The starting design is a nanobody, modelled with all three of its binding loops, CDR1 to CDR3, against an MmcQ/YjbR family DNA-binding protein from Actinomycetes. The structures and binding effects described here are computed predictions, not measurements, and may be mistaken.

Target: MATEDDARTLALALPETSERPMYGTPAFYVVKKWFARMHEMPGVMVLPLAAEEHKHELVAADPGVFFTTPHYDGYAAVLVRLAEIGHEELGELLAEAWRLRAPRRLQR

Starting nanobody: QVQLVETGGGLVQPGGSLKLSCAASGSAIRRYDMGWYRQAPGKQRELVATMFASGITRSEDSVKGRFTISRDNAKNTVYLQMNSLKPEDTAVYYCNAQLPIDPDDEYWGQGTQVTVSS

In silico complex, binder last:
């Protein structure tokens, strides 16, 4: 299962990414836009999604891994318990989040 | 569209206390992660304390035990209680607000000067 260091490695492998803290927690940017960040709860990562429906699908399919809180209601973003997700699935979600935020010139 | 105004800065002797206020308008602060930063002359701006939208608080090691962040949602205001002040706490203190889902949607106040000197 994944750790914060695994998530960092996977995120920073994506093109033109950087890390800078957001309120003392790690956050990952493609150029100037965040695409992943650590939540204030330990071992939890916040990832944007293409649509709120995707959030609902992930949470319904695997609530031990994916969840949300009232502060994220109405937004296309999901909270991920890193200890409960595999490296390949995490890498796929990070790449999708990166694509949502990356400038067009970086996409192919 | 969110405006933040800091007040409560001033000159204080070492060991003294100050309470900073950050009054917000344009949106409710309970929706935001709120932070206090400070910047001393010639130094980089640094995070001091955080009030997450969830209500969880965090103080950085340099001020832990001395500074306390709090929030009054009814007054749309965040506070920084600063106790046991030291000369190294001398800085301009800034209030910051960021949406949890979009930290690039952020706002800064104009800052308030805190000077700790004999």
């Amino acid at each position: 299962m994944a750790t914060e260091d695994d998530a960092r490695t996977l995120a920073l492998a994506l093109p033109e990414t950087s890390e800078r803290p957001m309120y003392g927690t790690p956050a990952f940017y493609v150029v100037k836009k965040w695409f992943a960040r650590m939540h204030e709860m330990p071992g939890v990562m916040v990832l944007p999604l293409a649509a709120e429906e995707h959030k609902h699908e992930l949470v319904a399919a695997d609530p031990g891994v994916f969840f949300t809180t009232p502060h994220y209601d109405g937004y296309a973003a999901v909270l991920v318990r890193l200890a409960e997700i595999g490296h390949e699935e995490l890498g796929e979600l990070l790449a999708e989040a990166w694509r949502l935020r990356a400038p067009r010139r970086l996409q192919r | 569209q969110v405006q933040l105004v800091e007040t409560g800065g001033g000159l204080v002797q070492p060991g003294g206390s100050l309470k900073l206020s950050c009054a917000a308008s344009g949106s409710a602060i309970r929706r935001y992660d709120m932070g206090w930063y400070r910047q001393a002359p010639g130094k980089q701006r640094e995070l001091v304390a955080t009030m997450f939208a969830s209500g969880i608080t965090r103080s950085e090691d340099s001020v832990k035990g001395r500074f306390t962040i709090s929030r009054d949602n009814a007054k749309n205001t965040v506070y920084l209680q600063m106790n046991s002040l030291k000369p190294e706490d001398t800085a301009v203190y800034y209030c910051n607000a960021q949406l949890p889902i979009d930290p690039d949607d952020e706002y800064w106040g104009q800052g308030t000067q805190v000077t700790v000197s004999s």

Numbering runs sequentially along each chain, without an antibody scheme. All three binder loops and two framework residues gather around Tyr23, on a target loop. CDR2 also meets target Glu40 and His71, while CDR3 reaches target Met22, Trp34, Arg37, Tyr72 and Tyr75. Each step mutates the template, meaning the best nanobody so far, and is judged against it.

Problem: What happens with glutamate in place of Ser54 in CDR2 and leucine in place of Ile101 in CDR3?

Solution: The pair is predicted to be harmful, and the template stays. Ser54 hydrogen-bonds to target Glu40, and Ile101 rests against target Tyr72 and Tyr75. The mutant cannot be placed reliably, so its contacts are unknown, but glutamate may repel Glu40.

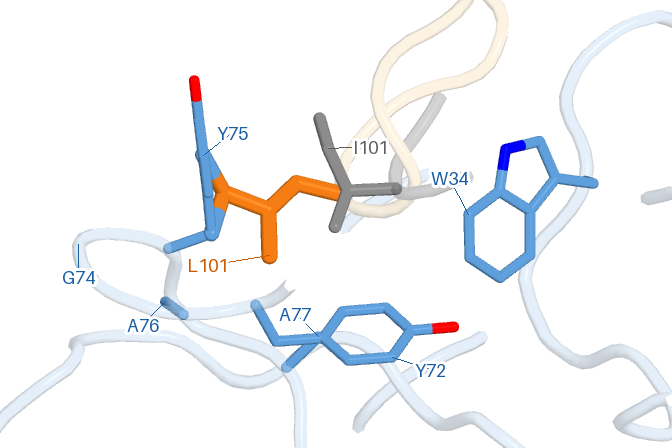
Leucine in place of Ile101 with target Trp34, Tyr72 and Tyr75; close-ups show old side chains gray, new ones orange and target residues blue. In every panel, a dashed line is a polar contact in that particular model; the discussion ignores those that don't recur across predictions.

Problem: What about leucine in place of Thr50 and lysine in place of Arg58, both in CDR2?

Solution: These are predicted to be harmful and are dropped. Thr50 lies against target Tyr23, while Arg58 only grazes that loop and target Glu40. No dependable binding position emerges, perhaps because the larger leucine crowds Tyr23.

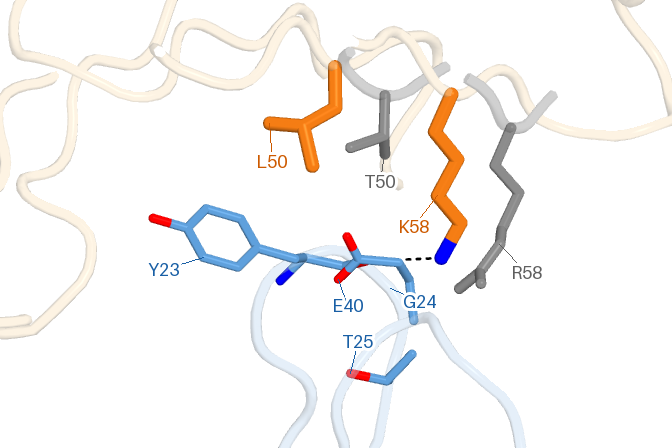
Leucine in place of Thr50 and lysine in place of Arg58, with target Tyr23, Thr25 and Glu40.

Problem: How does CDR3 take serine in place of Asn96 and valine in place of Ile101?

Solution: This step is predicted to be helpful, and both mutations enter the template. Ser96 keeps a hydrogen bond to target Tyr23, although backbone bonds to it from binder positions 96 and 35 disappear. Val101 retains target Tyr72 and Tyr75 and adds Ala77. Shorter side chains may let the loop settle closer, but neither mutation can claim the gain alone.

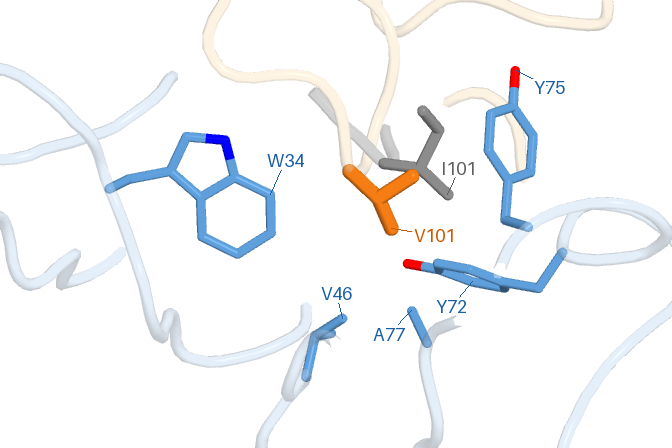
Valine in place of Ile101, with target Tyr72, Tyr75 and Ala77.

Problem: What follows from glycine in place of Asp33 in CDR1 and valine in place of Pro103 in CDR3?

Solution: The combination is predicted to be very harmful and is discarded. In the template, Asp33 touches target Tyr23, albeit near the like-charged Glu40, and Pro103 meets target Trp34 and Arg101. The mutant's placement is uncertain. Glycine removes a side chain from Tyr23 and may loosen CDR1.

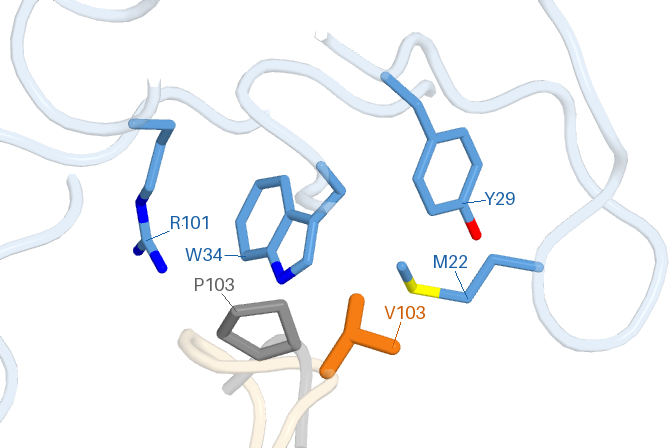
Valine in place of Pro103, with target Met22, Trp34 and Arg101.

Problem: And alanine in place of Ser54, with glutamate in place of Pro103?

Solution: They are predicted to be harmful, leaving the template unchanged. Alanine lacks the hydroxyl that bonds to target Glu40, and glutamate brings charge to a nonpolar contact with target Trp34. Either could explain why the model finds no convincing fit.

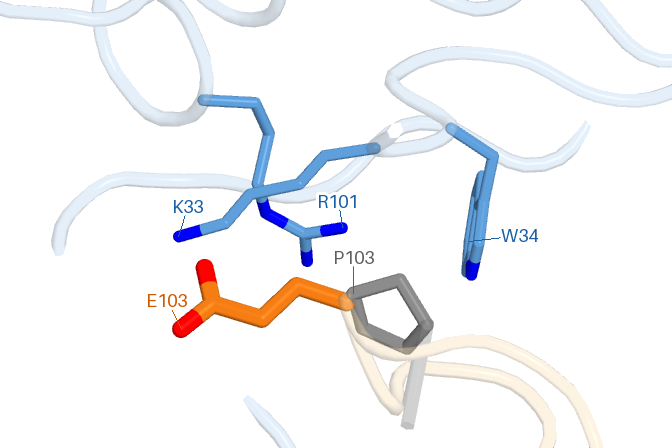
Glutamate in place of Pro103, with target Lys33, Trp34 and Arg101.

Problem: What comes of tyrosine in place of Arg31 in CDR1 and asparagine in place of Arg58?

Solution: The step is predicted to be strongly harmful and is rejected. Arg31 merely brushes target Tyr75, and Arg58 is similarly peripheral. Such light contacts do not explain why the mutant has no reliable position.

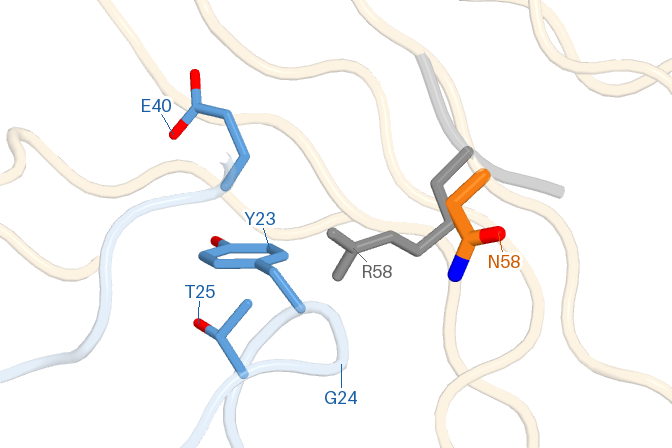
Asparagine in place of Arg58, with target Tyr23, Gly24, Thr25 and Glu40.

Problem: How about aspartate in place of Ser54 and isoleucine in place of Val101?

Solution: This pair is predicted to be very harmful, so the template holds. The complex becomes uncertain. Isoleucine already fits against target Tyr72 and Tyr75 in the starting design, so suspicion leans toward aspartate, which swaps a hydrogen-bond donor for a negative charge beside target Glu40.

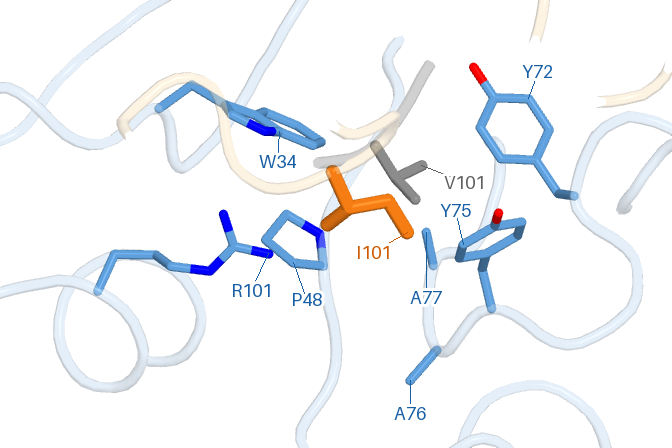
Isoleucine in place of Val101, with target Tyr72, Tyr75 and Ala77.

Problem: What do tyrosine in place of Leu99 and glutamine in place of Asp102 do in CDR3?

Solution: They are predicted to be harmful and are set aside. The original residues only skim target Tyr75 and Trp34, respectively, and the mutant cannot be positioned with confidence. The contacts offer no clear cause.

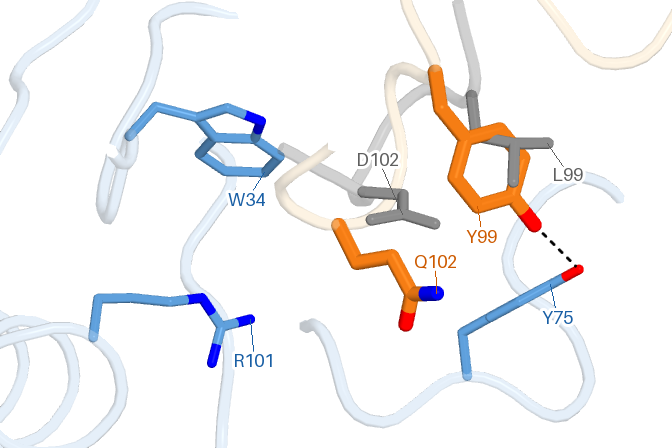
Tyrosine in place of Leu99 and glutamine in place of Asp102, with target Trp34, Tyr75 and Arg101.

Problem: What results from methionine in place of Arg30 in CDR1 and threonine in place of Ile56 in CDR2?

Solution: The pair is predicted to be harmless but brings no gain and is not kept. Either residue at position 30 just grazes target His71. Thr56 gives up isoleucine's contact with target Glu40, and binder Phe52 leaves target Tyr23. New CDR3 contacts with target Lys33 and Arg101 may compensate.

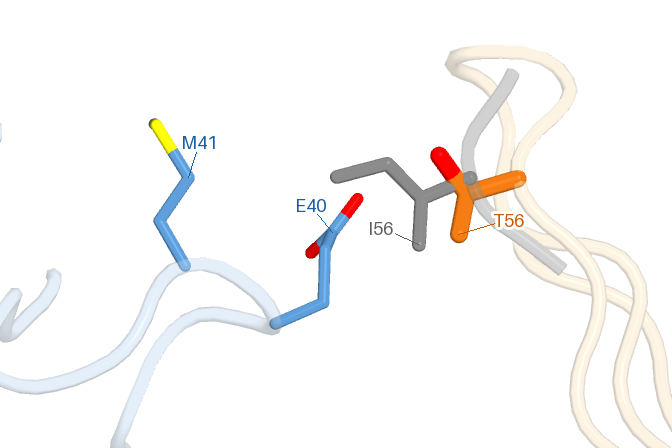
Threonine in place of Ile56, with target Glu40 and Met41.

Problem: What happens with aspartate in place of Ser54 and alanine in place of Gln98 in CDR3?

Solution: Together they are predicted to be severely harmful, and neither is adopted. Ser54's bond to target Glu40 and Gln98's contact with target Tyr23 are both at stake, and no trustworthy complex emerges. Repulsion from Glu40 is again plausible.

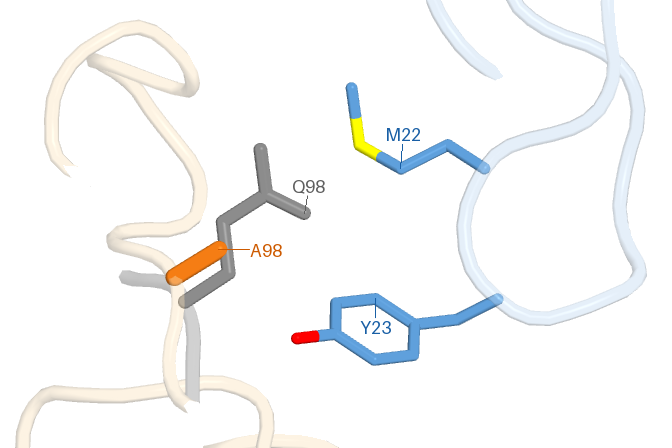
Alanine in place of Gln98, with target Met22 and Tyr23.

Problem: What does alanine in place of Gln98 do alone?

Solution: It is predicted to be helpful and joins the template. Ala98 still touches target Tyr23 and adds a backbone hydrogen bond to it, while binder Asp104 gains one to the backbone of target Trp34. The small side chain probably permits a closer approach. This also points to Asp54 as the trouble in the previous step.

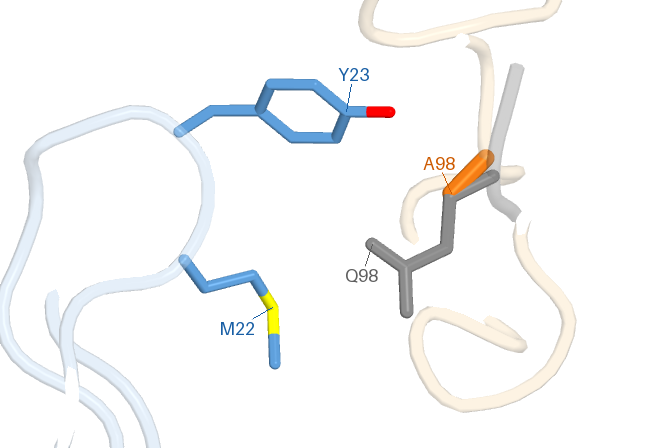
Alanine in place of Gln98 as a single mutation, with target Met22 and Tyr23.

Problem: What about lysine in place of Asp104 in CDR3?

Solution: The charge reversal is predicted to be harmful, so aspartate stays. Asp104 lies against target Lys33 and Trp34 and bonds to the latter's backbone, whereas lysine makes no lasting contact. Neighboring binder residues shift, with Val101 losing target Tyr72. The lost bond and possible repulsion from Lys33 are likely reasons.

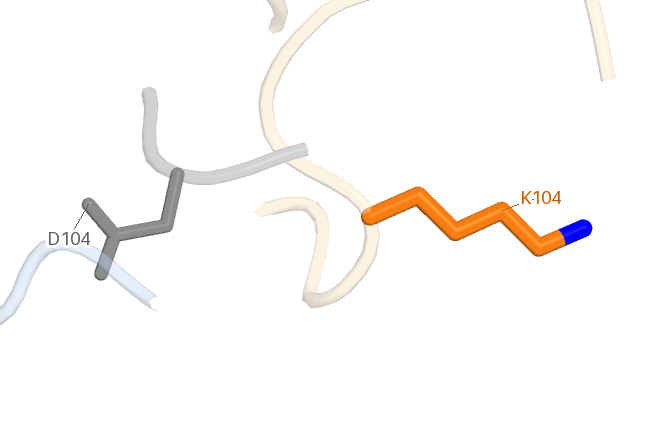
Lysine in place of Asp104, with the old binder laid onto the new pose and no target residue close enough to draw.

Problem: How does CDR3 respond to arginine in place of Ser96 and tryptophan in place of Pro100?

Solution: The step is predicted to be very harmful and is abandoned. Ser96 bonds to target Tyr23, and Pro100 sits against target Tyr72. Both replacements are much bulkier, and crowding may be why the mutant finds no credible fit.

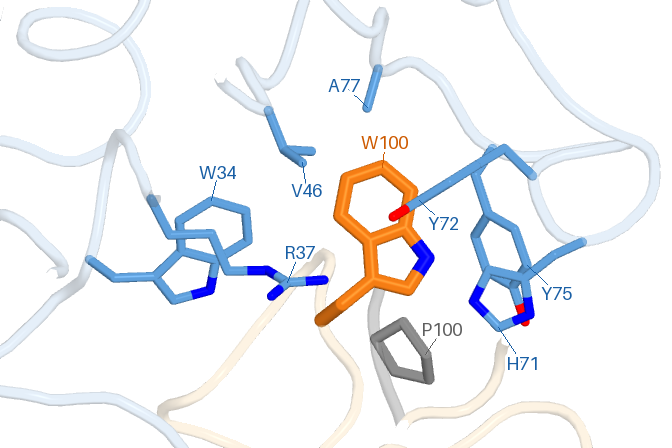
Tryptophan in place of Pro100, with target Arg37, His71, Tyr72 and Tyr75.

Problem: And isoleucine in place of Ser96, with phenylalanine in place of Ala97?

Solution: These CDR3 mutations are predicted to be highly harmful, and the template stands. Both original residues hydrogen-bond to target Tyr23, Ala97 through its backbone. The mutant has no dependable placement. Isoleucine cannot replace serine's hydroxyl, and either larger side chain may obstruct Tyr23.

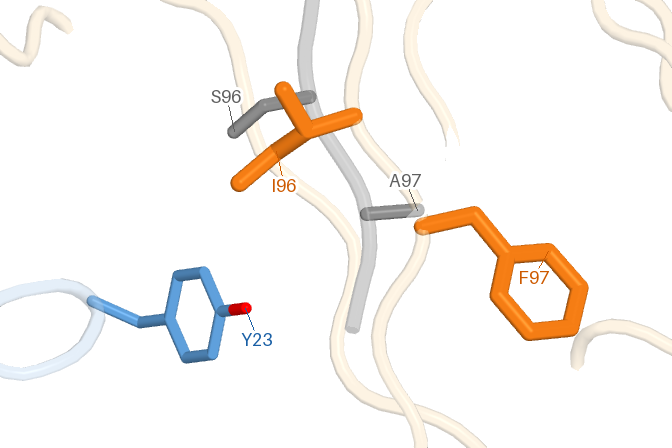
Isoleucine in place of Ser96 and phenylalanine in place of Ala97, with target Tyr23.

Problem: What follows from methionine in place of Pro103 and phenylalanine in place of Asp104?

Solution: This pair is predicted to be very harmful and is not retained. The old residues together cover target Met22, Lys33 and Trp34, but neither new one stays in touch with the target. Greater hydrophobic bulk apparently cannot make up for their fit and Asp104's hydrogen bond.

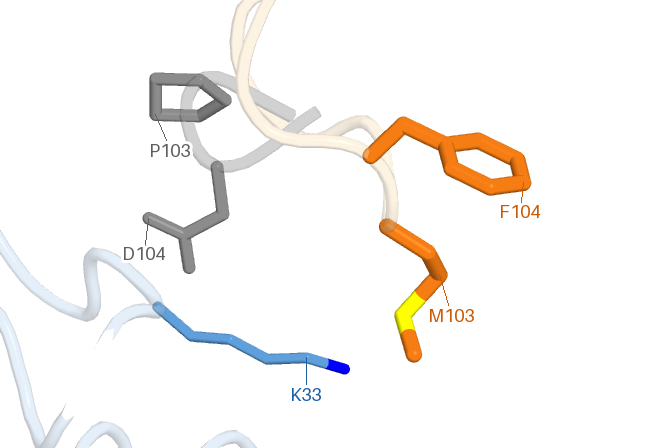
Methionine in place of Pro103 and phenylalanine in place of Asp104, with target Lys33 and the old binder laid onto the new pose.

Problem: What does methionine in place of Gly35 do in CDR1?

Solution: It is predicted to be harmful, so glycine remains. Methionine presses against target Tyr23, which glycine hardly reaches. However, Tyr23 loses its contact with binder Tyr37 and its bond to Ser96, despite new contacts with Pro103. The added side chain seems to take up room the ring needs.

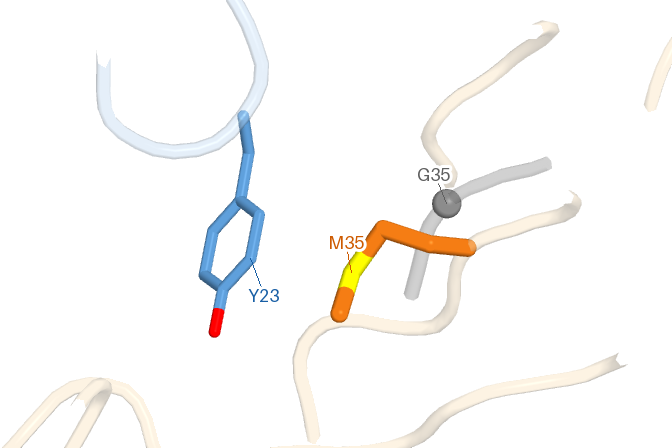
Methionine in place of Gly35, with target Tyr23.

Problem: What comes of tyrosine in place of Asp33 and isoleucine in place of Pro103?

Solution: The combination is predicted to be helpful and becomes the template. Tyr33 keeps the contact with target Tyr23, removes a negative charge beside target Glu40, and hydrogen-bonds to both Glu40 and target Arg37. Ile103 holds target Met22 and Trp34 and adds Arg37. These gains appear to outweigh contacts lost by binder Tyr37 and Ile56, though each mutation's share is unknown.

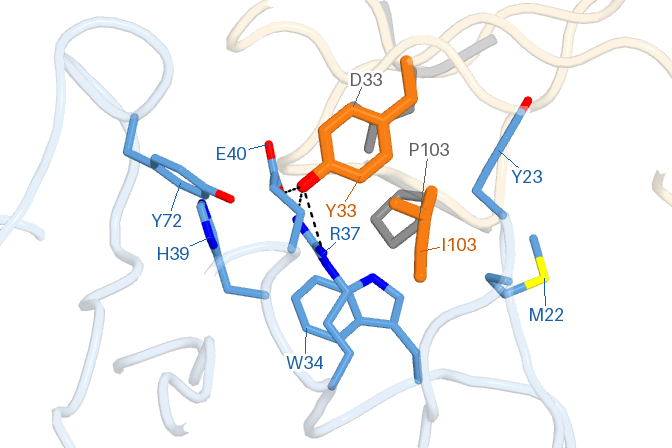
Tyrosine in place of Asp33 and isoleucine in place of Pro103, with target Met22, Tyr23, Trp34, Arg37 and Glu40.

Problem: How does valine in place of Tyr33 compare?

Solution: Valine is predicted to be harmful, and tyrosine is kept. Val33 touches target Tyr23 but no longer reaches target Arg37 or Glu40, and binder Ala98 loses its backbone bond to Tyr23. Since valine is also uncharged, tyrosine's advantage over it probably lies in its reach and hydroxyl.

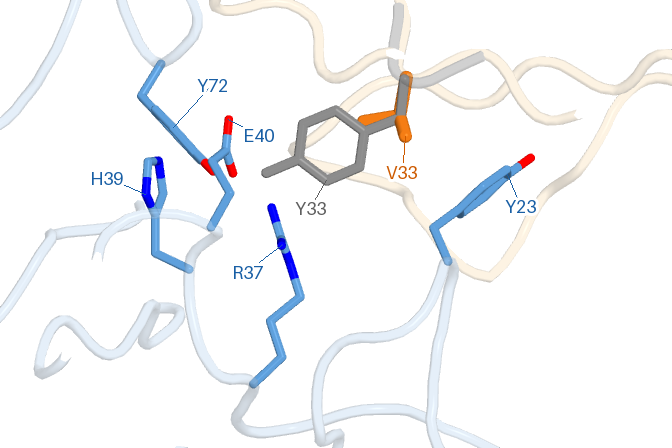
Valine in place of Tyr33, with target Tyr23, Arg37 and Glu40.

Problem: What about methionine in place of Leu99?

Solution: This mutation is predicted to be harmless, with no real benefit, and leucine stays. Both side chains only brush target Tyr75, so the exchange probably matters little to the interface.

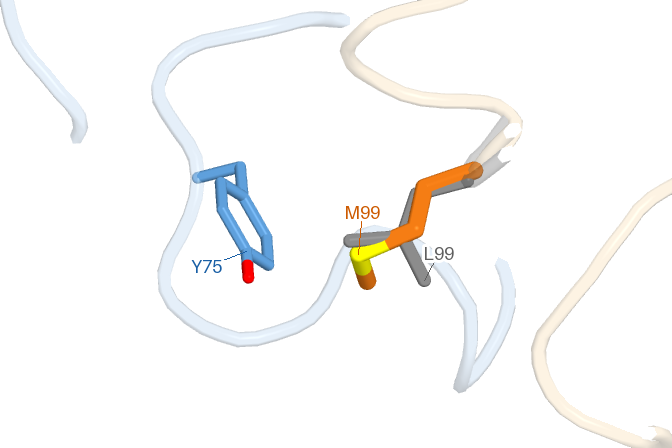
Methionine in place of Leu99, with target Tyr75.

The best design overall carries Tyr33, Ser96, Ala98, Val101 and Ile103. It is predicted to bind far better than the start, with a confidently modelled interface.

Final nanobody: QVQLVETGGGLVQPGGSLKLSCAASGSAIRRYYMGWYRQAPGKQRELVATMFASGITRSEDSVKGRFTISRDNAKNTVYLQMNSLKPEDTAVYYCSAALPVDIDDEYWGQGTQVTVSS

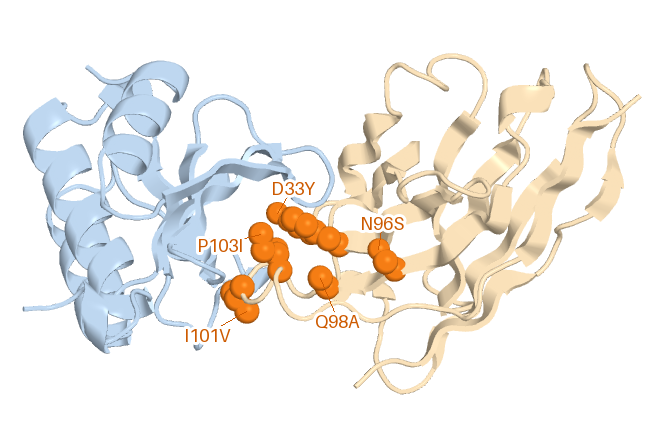
The whole final complex, with the target pale blue, the binder pale orange and side chains that differ from the start as orange spheres.

The predictions favor a binder that leaves room for target Tyr23 and hydrogen-bonds to it, with small residues at binder positions 35 and 96 to 98, alongside Thr50. Target Arg37 and Glu40 suit a long, neutral hydrogen-bonding side chain such as Tyr33, with Ser54 supplying a second hydroxyl to Glu40. Compact nonpolar residues serve the remaining surface: Pro100 and Val101 at target Tyr72, and Ile103 at target Met22 and Trp34. Asp104 adds a bond to the Trp34 backbone. The predictions disfavor negative charge beside target Glu40, lysine or phenylalanine at binder position 104, and bulk in the space that receives target Tyr23.